Designing a nanobody against YabP

The target is the sporulation protein YabP from Clostridia, or possibly one domain of it.

Target sequence: MVEKEHSVLVERREKLTIKGGVLKVHSFDDSKIILETKLGFMELSGEDIHIEELNLEEGDLSAKGRFDGLKYLEERSLKEKGKGILSKILK

The binder is a 125-residue nanobody that starts as: EVQLVESGGGLVQAGGSLRLFCAASGFIYMTLLTAWLRQAPGKRREWVAYISNSGITDYADSVRDRFTISRDNAKNTVSLQMNSLKPEDTAIYFCAAAFLEYDSSTGYFGVTIHWGQGTQVTVSS

This is the structural model for those sequences.
């Protein structure tokens, strides 16, 4: 049995690559990406963030920007994170 | 081209129930969030409920515990069950969705917003 691992590489604080485990994009704007991964929900934060590649079959993602942080989230904080997309709809 | 179409609106007595449906058609790469909003005559449009692609939901305080948003991924529909309806709930109800789509002109993925045409809900006393 071979399972694809979940790994994250950040290069020069400007490029972020995830190999394996990305299931869905939960929310996205120029300062944050919230992802559902096989190891939990994950926030990538920074400035001027763009998603370049997304391969859901392999669970891979690549993004560019100026990254400030990466953290795995507790479920309760996800409701607050969803409000960003709602704000775009309301405009 | 993606289209959203609402259905299920109508006239109902206070205290009654209605179920609204929002159907999406066309090519969809990934839905990030679907929301129901409403606009009563002479008022600003307000959000009612949303559901994320991960199943996270939330509700405006005015409808909490009376309305339930749910999603059927097999049918690509989102519904809003509205119970204990009040005359104050009278409005045009809109569904809106945020989609993640690839934009070849930038080489990046972006978020696009689509709206349905609205369905009237009228609650009589």
């Amino acid at each position: 049995m071979v399972e694809k691992e979940h790994s994250v590489l950040v290069e020069r604080r400007e490029k972020l690559t995830i190999k394996g485990g990305v299931l869905k994009v939960h929310s996205f704007d120029d300062s944050k990406i919230i992802l559902e991964t096989k190891l939990g929900f994950m926030e990538l934060s920074g400035e001027d963030i763009h998603i370049e590649e997304l391969n859901l079959e392999e669970g891979d993602l690549s993004a560019k920007g100026r990254f400030d942080g990466l953290k795995y989230l507790e479920e309760r904080s996800l409701k607050e994170k969803g409000k960003g997309i709602l704000s775009k709809i309301l405009k | 081209e993606v289209q959203l179409v609402e259905s299920g609106g109508g006239l109902v007595q206070a205290g009654g129930s209605l179920r609204l449906f929002c159907a999406a058609s066309g090519f969809i790469y990934m839905t990030l969030l679907t929301a129901w909003l409403r606009q009563a005559p002479g008022k600003r449009r307000e959000w009612v409920a949303y559901i994320s692609n991960s199943g996270i939901t939330d509700y405006a305080d005015s409808v909490r515990d009376r309305f339930t948003i749910s999603r059927d991924n097999a049918k690509n529909t989102v519904s809003l069950q509205m119970n204990s309806l009040k005359p104050e709930d009278t409005a045009i109800y809109f569904c809106a969705a945020a989609f993640l789509e690839y934009d070849s002109s930038t080489g990046y993925f972006g978020v696009t917003i689509h709206w349905g045409q609205g369905t009237q809900v009228t609650v009589s006393s």

Numbering runs sequentially along each chain, without an antibody scheme. The site combines target strands, around K24 to F28 and H50 to L54, with a helix bearing I85, L86, I89 and L90. The nanobody meets it with all three binding loops (CDR1 to CDR3) and part of its framework. All structures here, and all verdicts on whether binding rises, falls or holds, are computed rather than measured. Each candidate is built on the best design so far, called the parent, and compared with it.

1. Q: Is Y108D an upgrade? A: No, it is predicted to be a large downgrade. The CDR3 tyrosine lies against target H50 and E52. Aspartate removes the ring and may bring a repelling negative charge near E52, though the candidate cannot be placed reliably enough to tell.

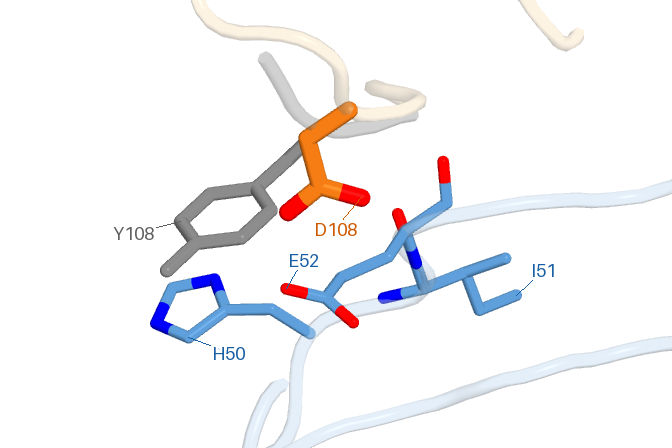
Y108D is laid onto the parent's pose beside target H50, I51 and E52, with the old side chain gray, the new one orange and target residues blue. Dashes in these pictures mark polar contacts in a single prediction; the text goes by what most predictions agree on, which may be fewer bonds.

2. Q: Would Y29L/F109W hurt how the binder sticks? A: Yes, it is predicted to hurt. In the parent, Y29 of CDR1 touches target L54 and hydrogen-bonds to its backbone, while F109 of CDR3 lies along target I51 to L54. Leucine cannot make that side-chain bond, and tryptophan may be too bulky, but the new arrangement is uncertain and neither replacement can be blamed alone.

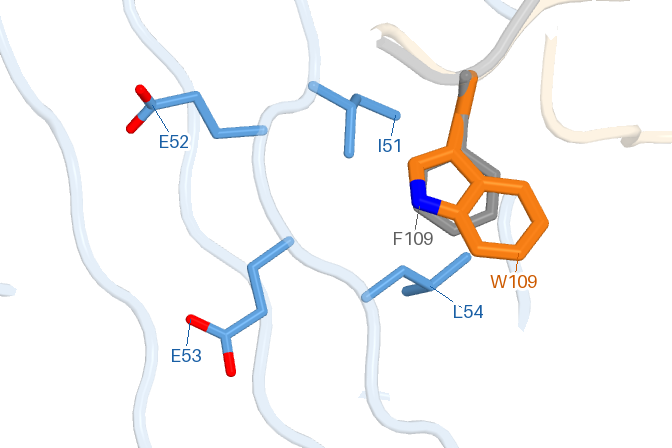
F109W is shown with target I51, E52, E53 and L54.

3. Q: What would you expect L100T to do to binding? A: Probably weaken it greatly. This CDR3 leucine rests on the hydrophobic target residues V25 and F28. Shorter, polar threonine presumably covers them poorly, although there is no dependable model of its contacts.

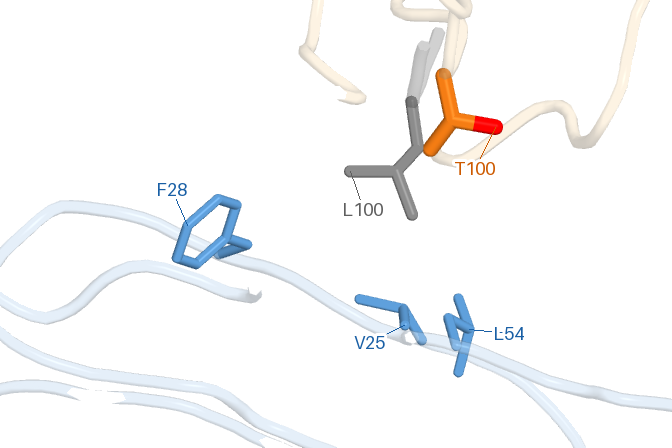
L100T is laid onto the parent's pose beside target V25, F28 and L54.

4. Q: Is V111M an upgrade? A: Yes, a predicted upgrade, and it becomes the parent. Valine in CDR3 only grazes target F28, whereas methionine reaches both F28 and I85. Binder L32 also gains contact with target F28, and binder I113 with target K88. The longer, flexible side chain seems to fill a hydrophobic space between strand and helix.

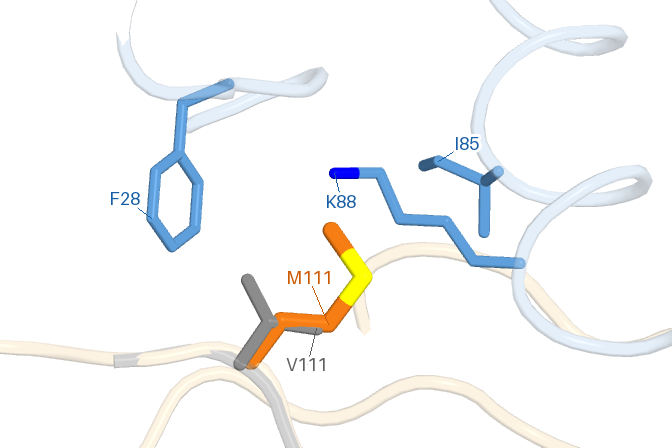
V111M is shown with target F28, I85 and K88.

5. Q: Would Y50T/Y108H hurt binding? A: Yes, it is expected to, so the parent stays. In CDR2, threonine keeps Y50's contact with target L86 but loses G82 and a hydrogen bond to the K79 backbone. Histidine at binder position 108 keeps target H50 but loses E52. Both smaller side chains cover less of the target, and either could be responsible.

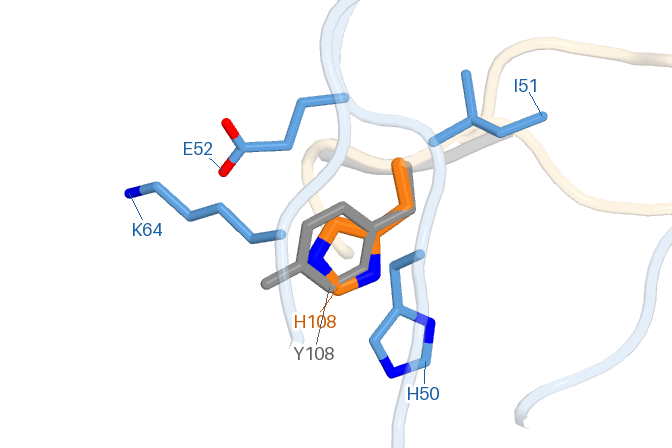
Y108H is shown with target H50, I51, E52 and K64.

6. Q: What should F109L do to binding strength, if anything? A: It is predicted to weaken it sharply. Leucine preserves the backbone hydrogen bond to target I51 and still touches I51 and L54, but gives up E52 and E53. Binder Y29 also loses its packing against target L54, and binder L32 and M111 lose target F28. The broad phenyl ring may therefore support neighbouring contacts as well as its own.

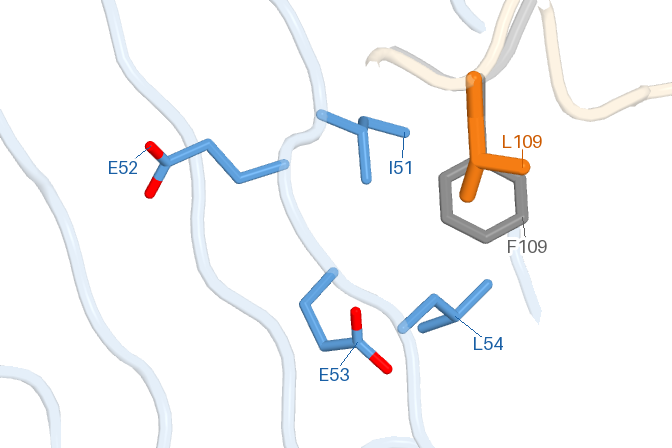
F109L is shown with target I51, E52, E53 and L54.

7. Q: Is S52T/G110I an upgrade? A: Yes, a computed upgrade, and both replacements carry forward. In CDR2, threonine's extra methyl group may explain why it settles against target H26, which serine only brushes. Position 110 in CDR3 remains at the fringe of target F28. The visible gain is at 52, but this pairing cannot apportion the credit.

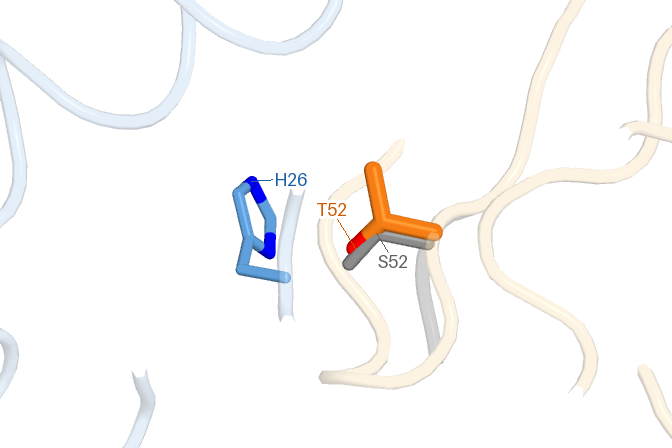
S52T is shown with target H26.

8. Q: Would I110R hurt the binder's hold? A: Yes, it is predicted to hurt. Neither side chain makes much contact with target F28, but binder S54 loses its hydrogen bond to target E36. The long, charged arginine may be acting indirectly.

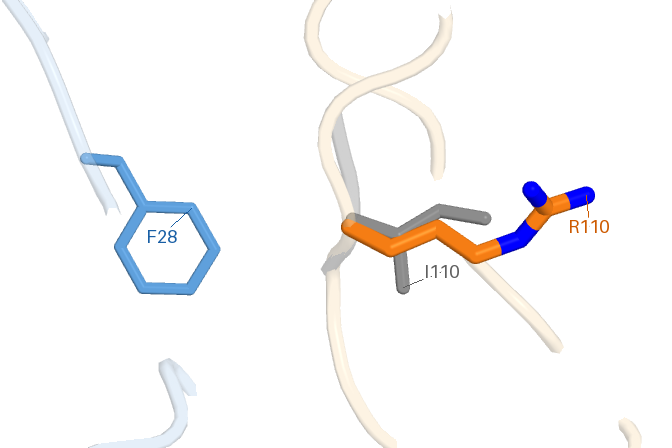
I110R is shown with target F28.

9. Q: What would you expect M111W to do to binding? A: Probably weaken it. Tryptophan retains target F28 and I85, adds K88 and hydrogen-bonds to the F28 backbone, while binder M30 loses target K24. The rigid ring may fit at a cost elsewhere, so extra local contacts need not mean a better design.

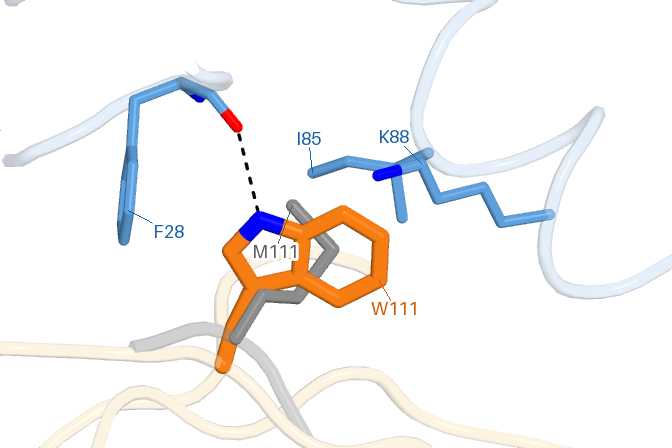
M111W is shown with target F28, I85 and K88.

10. Q: Is I110L an upgrade? A: No, a predicted downgrade. Leucine, like isoleucine, merely skims target F28, and binder D58 gains contact with target K79. These contacts do not explain the result. Isoleucine's branching next to the backbone might help shape CDR3, a feature that leucine and arginine both lack.

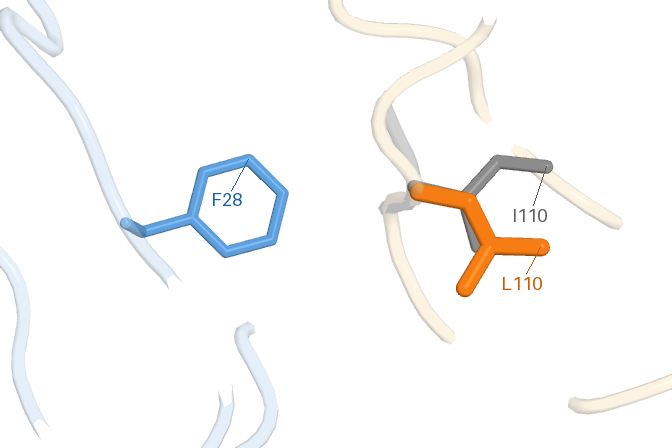
I110L is shown with target F28.

11. Q: Would T52S/M111P hurt binding? A: Yes, it is predicted to hurt badly. Serine largely lets go of target H26, and proline keeps target F28 but loses I85. Binder L32 and L33 also lose target F28 and G82, respectively. Proline may distort the loop, though its effect cannot be separated from that of the return to serine.

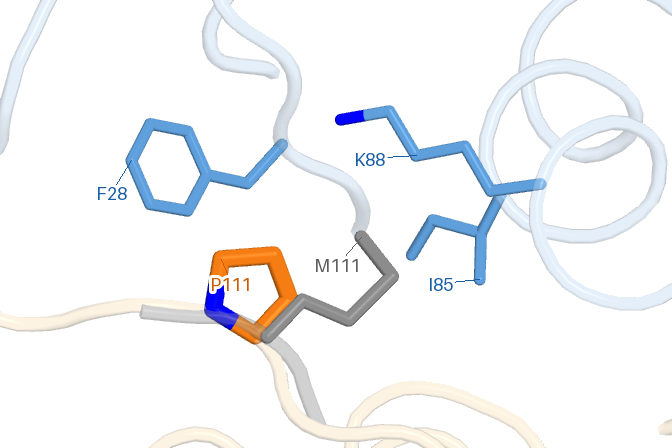
M111P is shown with target F28, I85 and K88.

12. Q: What is M111Q likely to do to binding strength? A: It is expected to weaken it. Glutamine is about as long as methionine and still meets target F28, but the contact with I85 disappears. Its polar amide is plausibly a poorer partner for that hydrophobic helix residue.

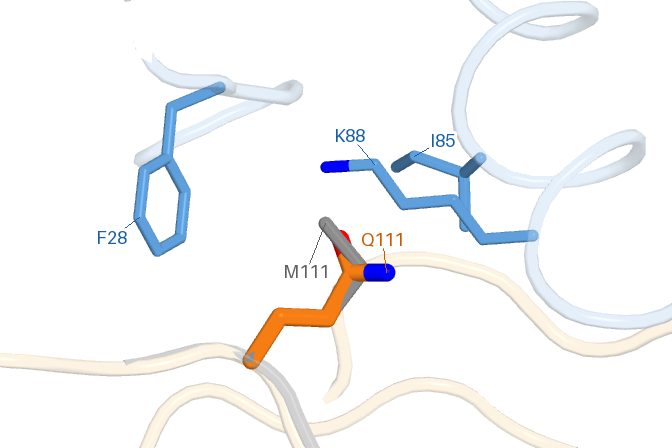
M111Q is shown with target F28, I85 and K88.

13. Q: Is I56W an upgrade? A: Yes, a predicted upgrade, and the new parent. This CDR2 position trades contacts with target L78 and K79 for K81, whose long side chain may suit a broad ring. Binder Y50 gains a hydrogen bond to the target K81 backbone and binder Y29 reaches target L56, while binder S54 loses target F41. The benefit may come from this wider rearrangement.

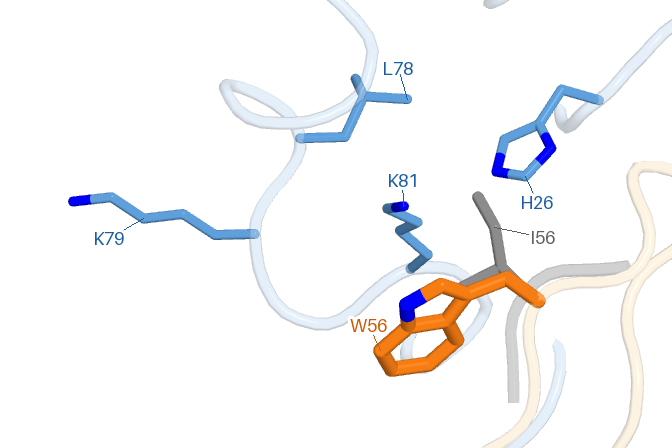
I56W is shown with target H26, L78, K79 and K81.

14. Q: Would T52V hurt how the binder sticks? A: No, the prediction is no real effect, and the parent keeps threonine. In this parent, T52 only brushes target H26, K81 and G82. Similarly shaped valine sits more fully against H26, and binder A96 gains target I89. The threonine hydroxyl thus appears dispensable.

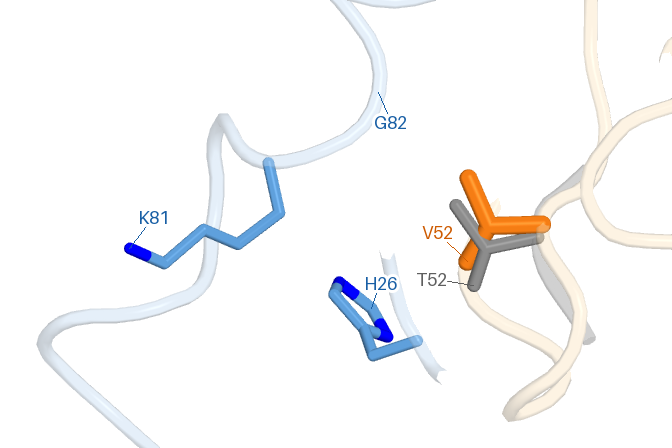
T52V is shown with target H26, K81 and G82.

15. Q: What would you expect F109N to do to binding? A: Probably weaken it greatly. Asparagine keeps the contact and backbone bond with target I51 and adds a hydrogen bond to the E52 backbone. However, packing along target E52 to L54 disappears, and binder Y29 loses target L56. A polar bond seems a poor substitute for the ring's surface.

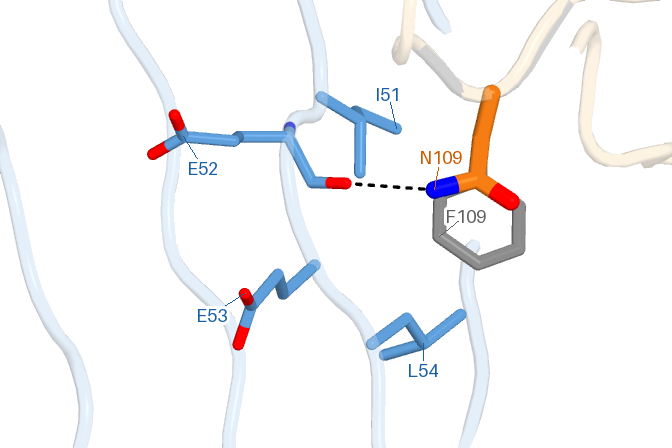
F109N is shown with target I51, E52, E53 and L54.

16. Q: Is I113D an upgrade? A: No, it is modelled as a large downgrade. The CDR3 isoleucine nestles against target K88 and I89, whereas aspartate only grazes I85. The binder shifts, and its Y29 loses target L54 and L56, including the backbone hydrogen bond. A short, charged side chain apparently suits this largely hydrophobic helix face poorly, even with a lysine nearby.

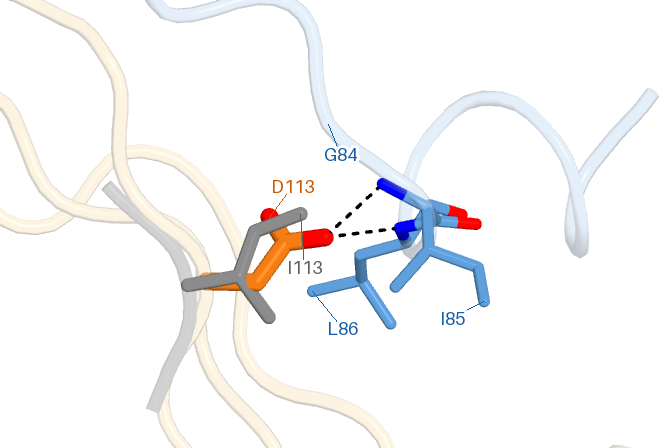
I113D is shown with target G84, I85 and L86, with the parent laid onto the new pose.

The best design is candidate 13, which carries S52T/I56W/G110I/V111M. It is predicted to be far better than the start, and its interface is modelled with confidence.

Final sequence: EVQLVESGGGLVQAGGSLRLFCAASGFIYMTLLTAWLRQAPGKRREWVAYITNSGWTDYADSVRDRFTISRDNAKNTVSLQMNSLKPEDTAIYFCAAAFLEYDSSTGYFIMTIHWGQGTQVTVSS

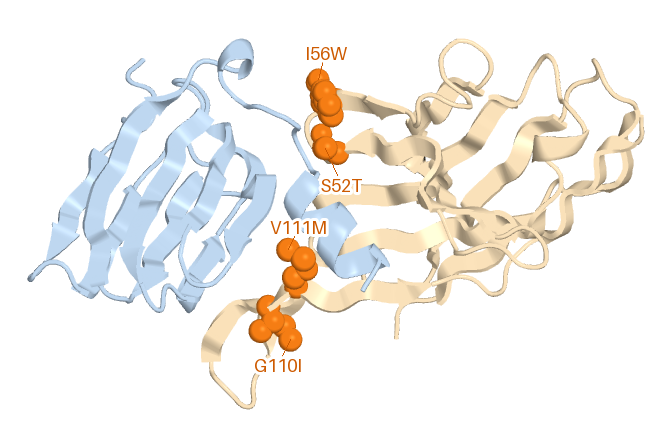
The whole final complex has the target in pale blue and the binder in pale orange, with side chains that differ from the start as orange spheres.

What does YabP want from a binder? The predictions favor hydrophobic coverage across its strands and helix. In CDR3, that means aromatic Y108 and F109 along target H50 to L54, leucine at 100 against target V25 and F28, flexible methionine at 111 bridging target F28 and I85, and isoleucine at 113 against target K88 and I89. Binder Y29 and Y50 add hydrogen bonds to the target backbone, though neither is tested alone. Binder M30, L32 and L33, with framework L37, W47 and W115, supply further nonpolar contacts but are never varied.

Around this core, the predictions favor tryptophan at binder position 56, threonine or valine at 52, and isoleucine over leucine or arginine at 110. They argue against aspartate at 108 or 113, threonine at 100, a smaller nonaromatic residue at 109, and a polar or very bulky one at 111, even where the replacement adds a hydrogen bond.